Researcher: The target is the bacterial protein NrdI.

Target sequence: MSRLVYFSSVSNNTQRFAERLDEASVRIPLRPRIEPMISVDEPYVLMLPTYGGGAVRTAVPKQVLAFLKHDPAHRELVRGIISSGNTNFGTAYCLASRVLSSKLAVPELYRFELLGTPEDTRKVNAGLARFWTTGQAEEIAITRAAHIAARTRQHALAG

Starting minibinder: MISIEFEYFPSLEGENFFIVRVKDTDDPNAKTKIFRFRFGSKKKTKKDLKEVEEYVEKLERKKR

Modelled complex:
Amino acid sequence: MSRLVYFSSVSNNTQRFAERLDEASVRIPLRPRIEPMISVDEPYVLMLPTYGGGAVRTAVPKQVLAFLKHDPAHRELVRGIISSGNTNFGTAYCLASRVLSSKLAVPELYRFELLGTPEDTRKVNAGLARFWTTGQAEEIAITRAAHIAARTRQHALAG
Amino acid sequence: MISIEFEYFPSLEGENFFIVRVKDTDDPNAKTKIFRFRFGSKKKTKKDLKEVEEYVEKLERKKR
Repeated sequence: MSRLVYFSSVSNNTQRFAERLDEASVRIPLRPRIEPMISVDEPYVLMLPTYGGGAVRTAVPKQVLAFLKHDPAHRELVRGIISSGNTNFGTAYCLASRVLSSKLAVPELYRFELLGTPEDTRKVNAGLARFWTTGQAEEIAITRAAHIAARTRQHALAG
Repeated sequence: MISIEFEYFPSLEGENFFIVRVKDTDDPNAKTKIFRFRFGSKKKTKKDLKEVEEYVEKLERKKR
């Protein structure tokens, strides 16, 4: 059963990073209009590249947005985000990751550049092992529920 | 309106904490109440979030 869900473009950079990890993973389809969208029914960490170009709307791959829209469980079961990017794209890179974290009400767990380094691999392997075994994912489910409840309260009161 | 904003600072490498900011946006003189909590256990996190809820309820009662 996969606890890591990732998207990777045609470059396969994110796929190659995922293959270096100990965690079992599943790839979001590159062409979701043609390939069946995957279904996830257990808590997971979402890993994705983020694209520069100056606009938050284009920084998150549309395949990731399609995955999150496919089934409410995909938004409900996420526990954290791992992202890759290119620091040459500066502010848009950081903002896109933060916006996604806010929308999903889960933390950004790790950021790395491009293909990642062996050190990134070591840190992510060790960190994910701790994340799932120490109860941190369950604590995030609790804070996520509170975060979502706060958002709903604000909408109701605003009218 | 009582604004409740969450900010997360966990990483796979380091200390894991989160901040909850509570502000009465209808009161231009209101200061933001900042709660800073460390992740640790489900029981602790539930207690921390209940503290925020109680504070918000207190503010809402004062506005009535």

Modeller: All structures and changes in binding discussed here are computed predictions, not laboratory measurements.

Researcher: What does the replacement S41K do to the binder?

Modeller: S41 sits in a loop, where its backbone hydrogen-bonds to the target's E139. The variant is predicted to bind worse than the start. Lysine keeps that bond, while the binder's M1 loses contact with target Q154. The local contacts don't explain the loss.

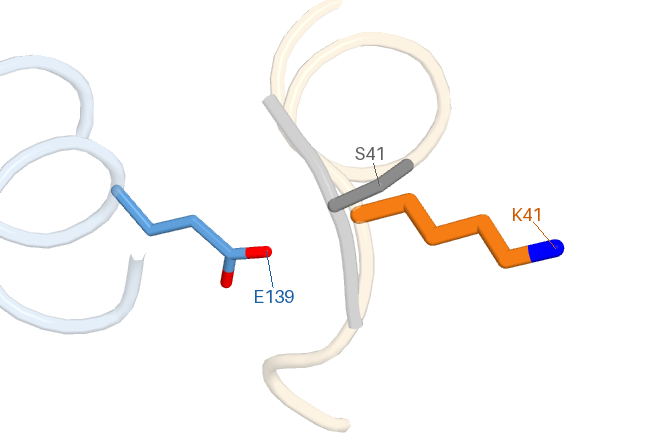
S41K beside target E139, with the old side chain in gray, the new one in orange and target residues in blue. These views use one predicted model apiece and draw its polar contacts as dashes; the text follows the consensus of the predictions, so the two can differ.

Researcher: What about F6I, in the first strand?

Modeller: F6 lies against A146 and H147 on a target helix. Predicted affinity is about the same, so the start remains the parent sequence. Isoleucine leaves A146 but still touches H147 and adds a backbone hydrogen bond to it, while the binder's Y8 shifts from H147 to target T143. These changes may offset each other.

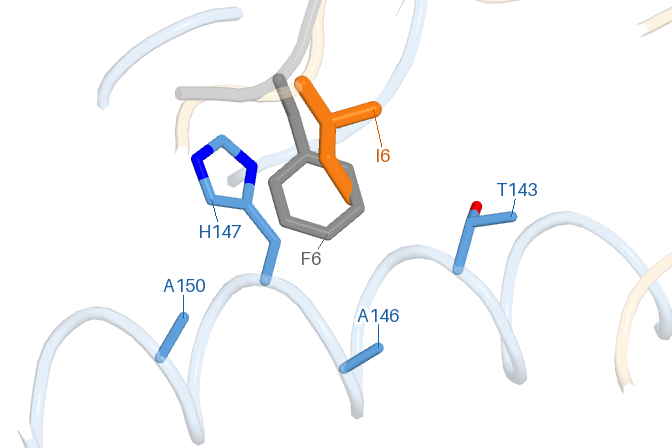
F6I with target T143, A146, H147 and A150.

Researcher: And Y8S, further along that strand?

Modeller: Y8 contacts the target's A105, V106, P107 and H147, with hydrogen bonds to H147 and the backbone of A105. The replacement is expected to hurt. Serine only grazes target P107 and T143, although the binder's P10 picks up target I140. Serine has a hydroxyl too, but is probably too short to bridge the target's loop and helix.

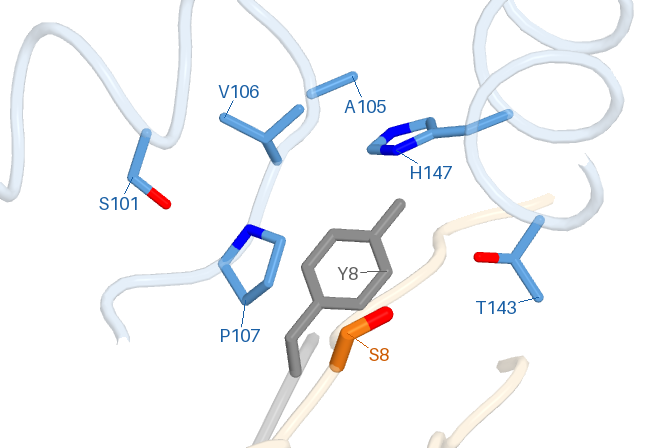
Y8S among target A105, V106, P107, T143 and H147.

Researcher: How do L12Y and S41T fare together?

Modeller: L12, in a loop, nestles among target I82, L109, Y110, V124, G127 and L128, with backbone hydrogen bonds to L109 and R130. S41 bonds to target E139. The pair gives a predicted loss. Tyrosine gains target K123 but gives up I82, L128 and the L109 bond, and threonine hardly reaches E139. The ring may fit this largely hydrophobic pocket poorly, though either replacement could be responsible.

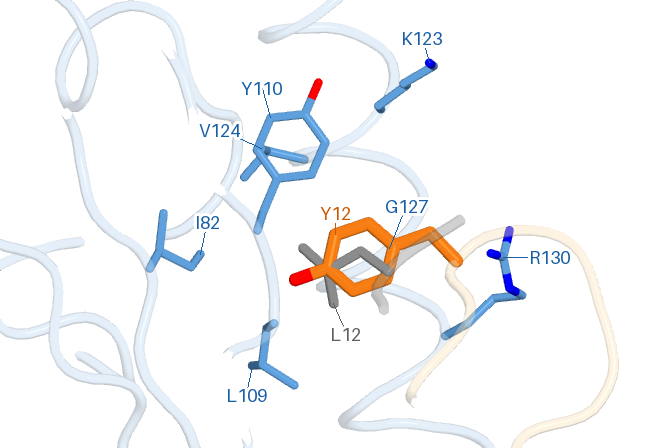
L12Y with target I82, L109, Y110, K123, V124, G127 and R130.

Researcher: What happens with E13Y and F39N?

Modeller: Both are loop positions. E13 touches target Y110 and forms a salt bridge with K123, while F39 rests on target E139, I140 and T143. Predicted affinity decreases. Tyrosine keeps both neighbours without the charge pairing, asparagine merely brushes E139, and the binder's T45 loses its hydrogen bond to E139. The missing salt bridge and the reduced packing are both plausible causes.

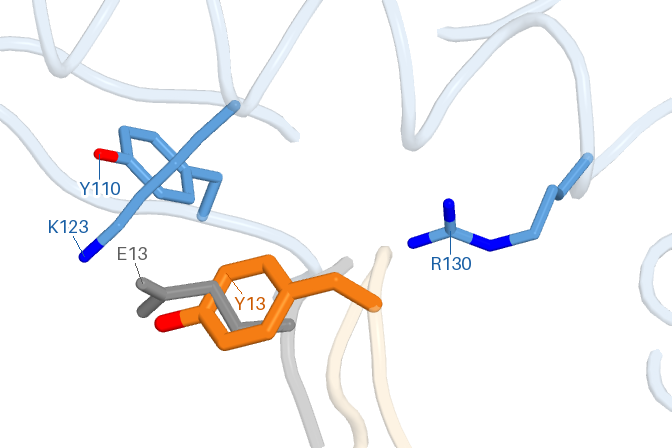
E13Y near target Y110, K123 and R130.

Researcher: What does S41Y do?

Modeller: It replaces the serine whose backbone bonds to target E139, and the variant is expected to be a weaker binder. Tyrosine finds no stable contact. The binder's G40 also loses its bond to E139, and its K42 loses a salt bridge to target E138, although F39 gains target P107. The bulky ring seems to unsettle the loop.

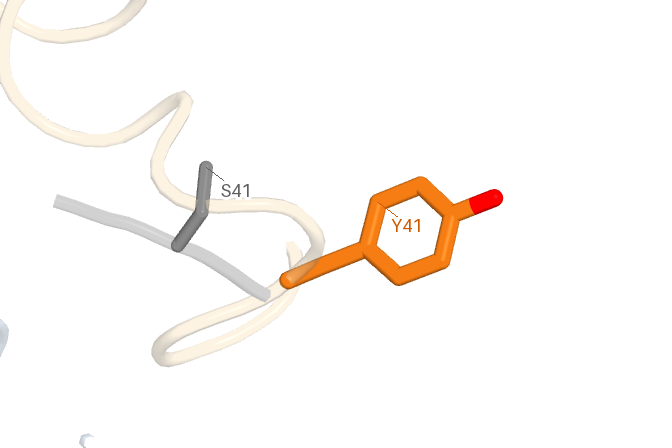
S41Y, with the old binder laid onto the new pose and no target residue near enough to draw.

Researcher: And Y8Q combined with F39I?

Modeller: Y8 spans the target's A105 to P107 loop and H147, and F39 covers target E139, I140 and T143. The predicted loss is large. The binder cannot be placed reliably, so there are no new contacts to interpret. Losing both aromatic rings may remove too much packing, but their shares can't be separated.

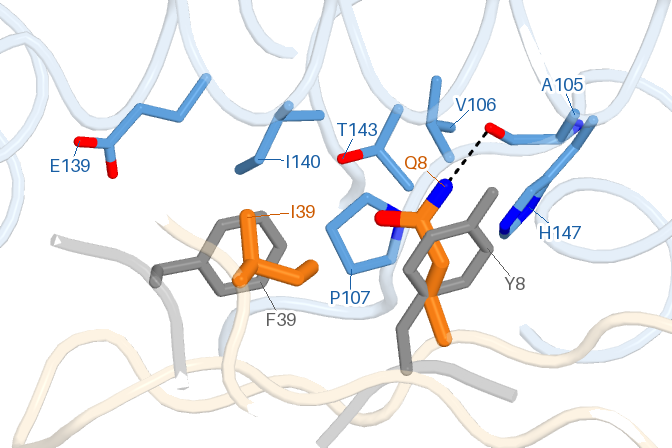
Y8Q and F39I with target A105, V106, P107, E139, I140, T143 and H147.

Researcher: What about the histidine pair F18H and L49H?

Modeller: F18, in the second strand, touches target T143, and L49, in the binder's helix, touches target I142, T143 and A146. This variant is predicted to bind worse. H18 keeps T143, while H49 hydrogen-bonds to it and keeps A146 but loses I142. The binder's F39 also leaves target I140. The new polar bond apparently doesn't make up for the lost hydrophobic packing.

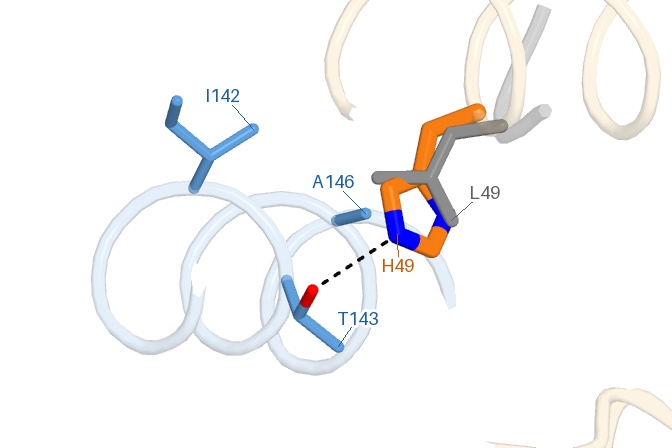
L49H against target I142, T143 and A146.

Researcher: How does F39K with G40T turn out?

Modeller: F39 lies on target E139, I140 and T143, and the backbone of G40 bonds to E139. Predicted affinity decreases sharply, and no dependable arrangement of the complex emerges. Lysine may be a poor substitute for a hydrophobic ring, or threonine may resist a backbone shape that glycine adopts easily.

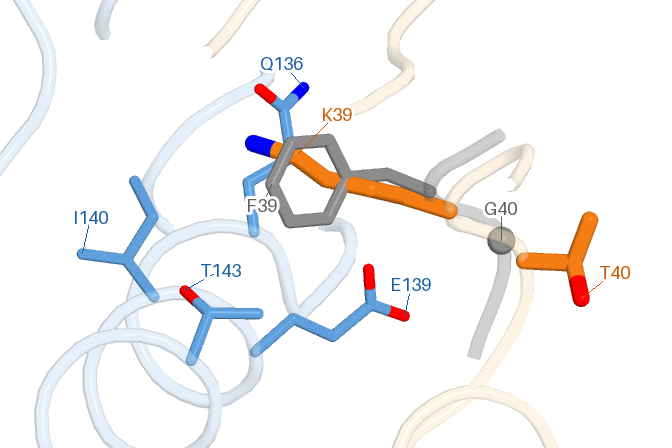
F39K and G40T with target Q136, E139, I140 and T143.

Researcher: What comes of N16Y plus S41H?

Modeller: N16, in the second strand, hydrogen-bonds to target Q136, and S41 to target E139. Together the replacements are expected to hurt. Both bonds survive and tyrosine adds packing against Q136, while the binder's E13 leaves target Y110. The contacts explain little, though the result fits the other losses with larger residues at binder position 41.

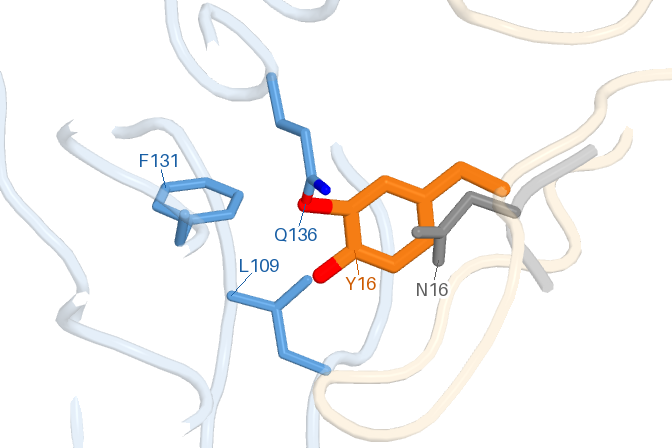
N16Y near target L109, F131 and Q136.

Researcher: And the leucine pair F6L and Y8L?

Modeller: F6 touches target A146 and H147, and Y8 links H147 to the target's A105 to P107 loop. The variant is expected to be a much weaker binder. L6 contacts target T143 and H147, while L8 retains only P107 and neither hydrogen bond. Leucine lacks tyrosine's reach and hydroxyl, which is a likely cause, though F6L may contribute.

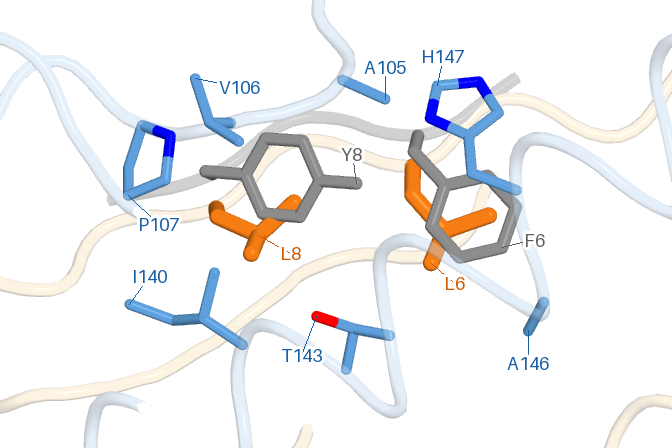
Y8L and F6L with target A105, V106, P107, I140, T143, A146 and H147.

Researcher: What about F39D with S41T?

Modeller: F39 sits against target E139, I140 and T143, and S41 bonds to E139. This is predicted to bind far worse, and the binder's placement becomes uncertain. Aspartate would remove hydrophobic surface and put a negative charge near E139, which could repel it. The threonine may add to the damage.

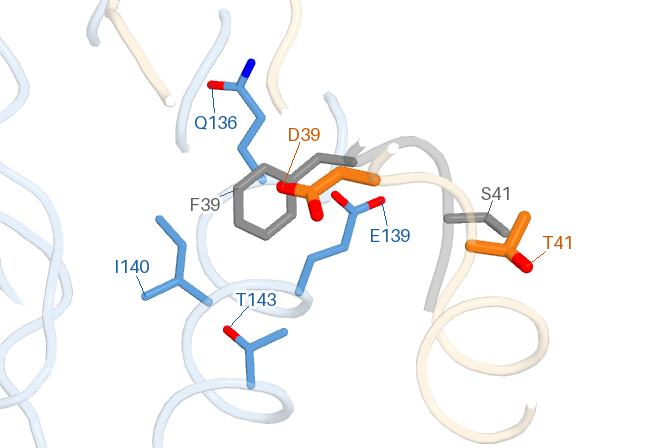
F39D and S41T with target Q136, E139, I140 and T143.

Researcher: How do G40S and K42Y compare with the parent sequence?

Modeller: G40 bonds through its backbone to target E139. K42, in the binder's helix, touches target I142 and forms a salt bridge with E138. There is a large predicted loss. Serine keeps the backbone bond, and tyrosine touches E138 and I142 without the salt bridge. Lost charge pairing, aromatic bulk or strain from replacing glycine could each play a part.

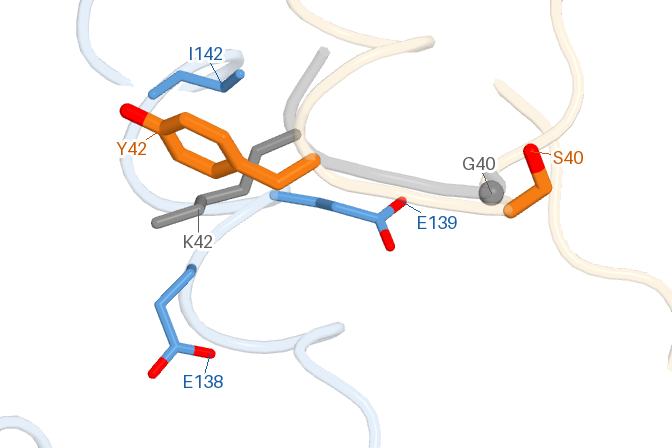
K42Y and G40S beside target E138, E139 and I142.

Researcher: What do S3V and F9N do?

Modeller: Both lie in the first strand, where S3 only skims target Q154 and F9 has no consistent target contact. Predicted affinity increases, and this variant becomes the parent sequence. V3 and N9 engage the target no more than their predecessors, and the binder's Y8 loses target V106, so contacts don't explain the gain. Valine's preference for strands might help, but neither replacement appears alone.

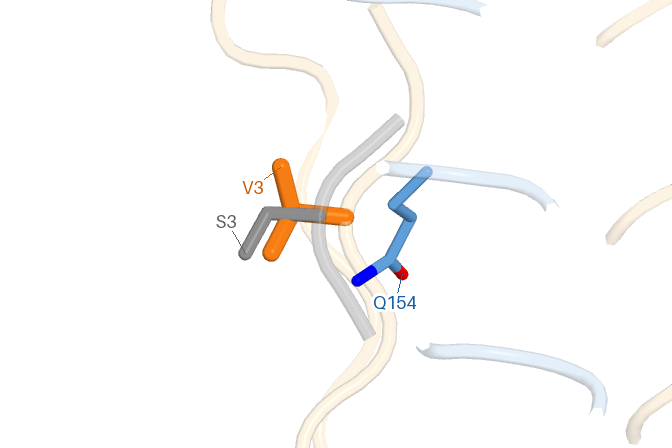
S3V near target Q154.

Researcher: And P10V on that new parent sequence?

Modeller: P10, also in the first strand, rests on target P107. The variant is expected to be a stronger binder, and P10V is carried forward with S3V and F9N. Valine keeps P107 and adds target L109. The binder's L12 picks up target I82, while its F39 leaves target I140. Valine probably extends the hydrophobic contact, and may suit a strand better than proline.

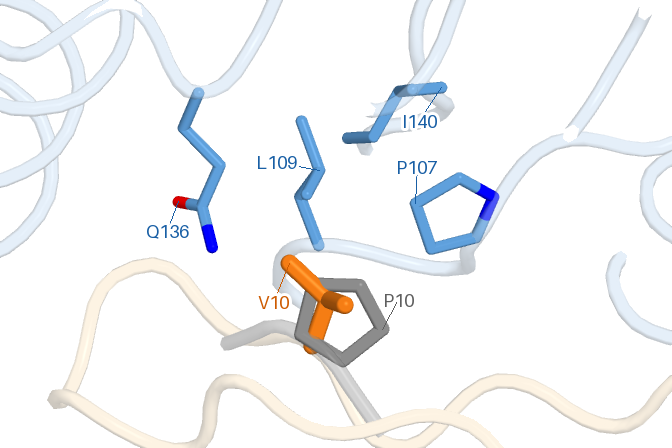
P10V with target P107, L109, Q136 and I140.

Researcher: What does K42F do by itself?

Modeller: K42 pairs with target E138 and lies along I142. The replacement brings a predicted loss. Phenylalanine keeps I142 but loses E138 altogether, which suggests that an uncharged ring is a poor match for this acidic stretch of helix.

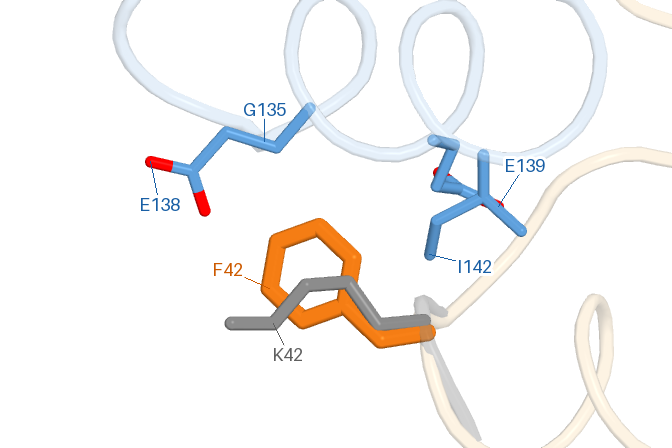
K42F with target G135, E138, E139 and I142.

Researcher: What about Y8E?

Modeller: In the current parent sequence, Y8 touches target A105 and P107 and hydrogen-bonds to H147. Glutamate is expected to hurt badly, and the modelled complex is too uncertain to read contacts from. As with the other replacements here, losing the ring and its hydroxyl probably matters, and partly burying a charge could cost more still.

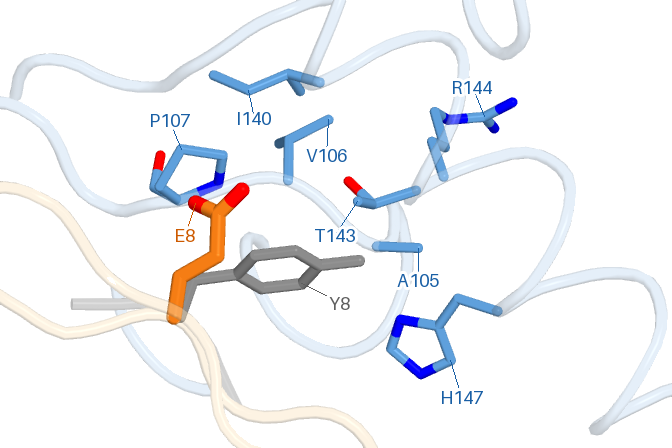
Y8E laid onto the earlier design's pose, with target A105, V106, P107, I140, T143, R144 and H147.

Researcher: How does F18W with K42A fare?

Modeller: F18 touches target T143, and K42 contacts target E138 and I142. Predicted affinity is essentially unchanged, so the parent sequence stays. Tryptophan keeps T143, while alanine loses the salt bridge and scarcely meets the target. The binder's Y8 moves its hydrogen bond from target H147 to T143, and its V10 leaves target L109. Either the salt bridge is dispensable or tryptophan compensates for it.

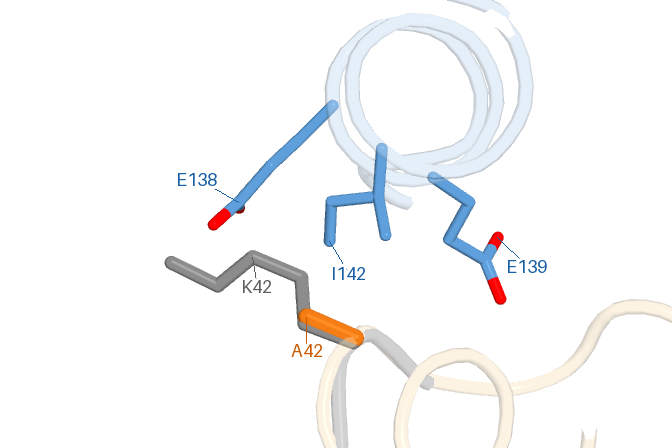
K42A beside target E138, E139 and I142.

Researcher: And V3E with E15Q?

Modeller: V3 makes only glancing contact with target Q154, as does E15, in the second strand, with target Q136. The variant is predicted to bind about as well as the parent sequence, and is not kept. Both new residues stay marginal, which probably explains the tolerance. The binder's Y8 again trades its bond to target H147 for one to T143.

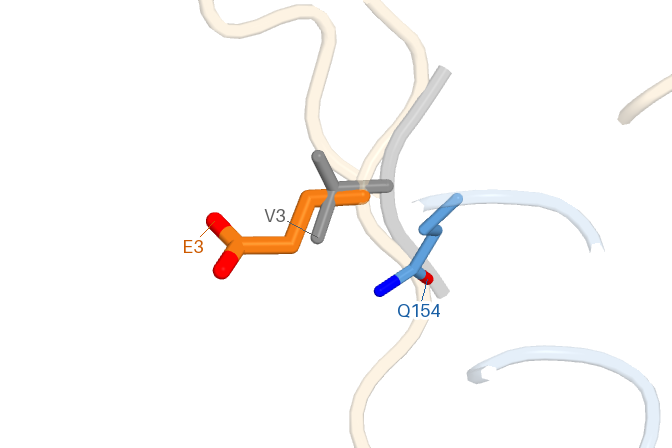
V3E near target Q154.

Researcher: Which design is the best overall?

Modeller: The one carrying S3V, F9N and P10V. It is predicted to bind far better than the start, and its interface is modelled with confidence.

Final sequence: MIVIEFEYNVSLEGENFFIVRVKDTDDPNAKTKIFRFRFGSKKKTKKDLKEVEEYVEKLERKKR

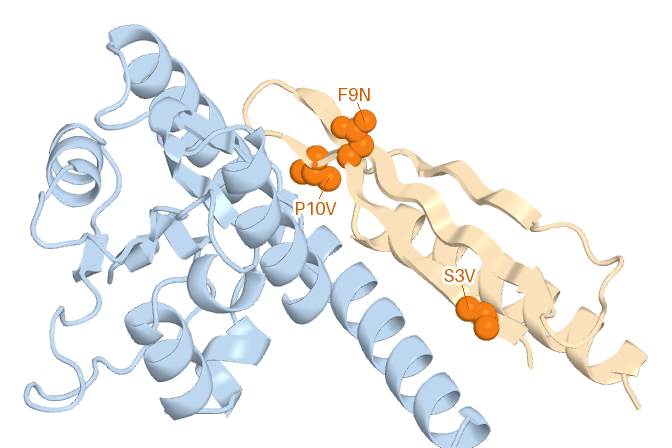
The whole final complex, with the target in pale blue, the binder in pale orange and the side chains changed by S3V, F9N and P10V as orange spheres.

Researcher: So what does this target want from a binder?

Modeller: The predictions favor tyrosine at binder position 8, bridging the target's A105 to P107 loop and H147. They favor valine at position 10 against target P107 and L109, and probably leucine at 12, in the pocket around target I82, V124 and L128. Hydrophobic side chains at binder positions 39 and 49 appear to suit the target helix from E139 to A146, and glutamate at 13 complements target K123, although that evidence comes from paired replacements.

Beside target E139, they favor the binder's small G40 and S41, whose backbones make the hydrogen bonds. Lysine at 42 suits target E138, though alanine is tolerated alongside F18W. Binder position 6 accepts isoleucine, and peripheral positions such as 3 and 9 are worth varying despite their scant contact. The changes to avoid, on these predictions, are replacing Y8, putting polar or charged residues at 39, enlarging 40 or 41, and placing an aromatic ring at 42.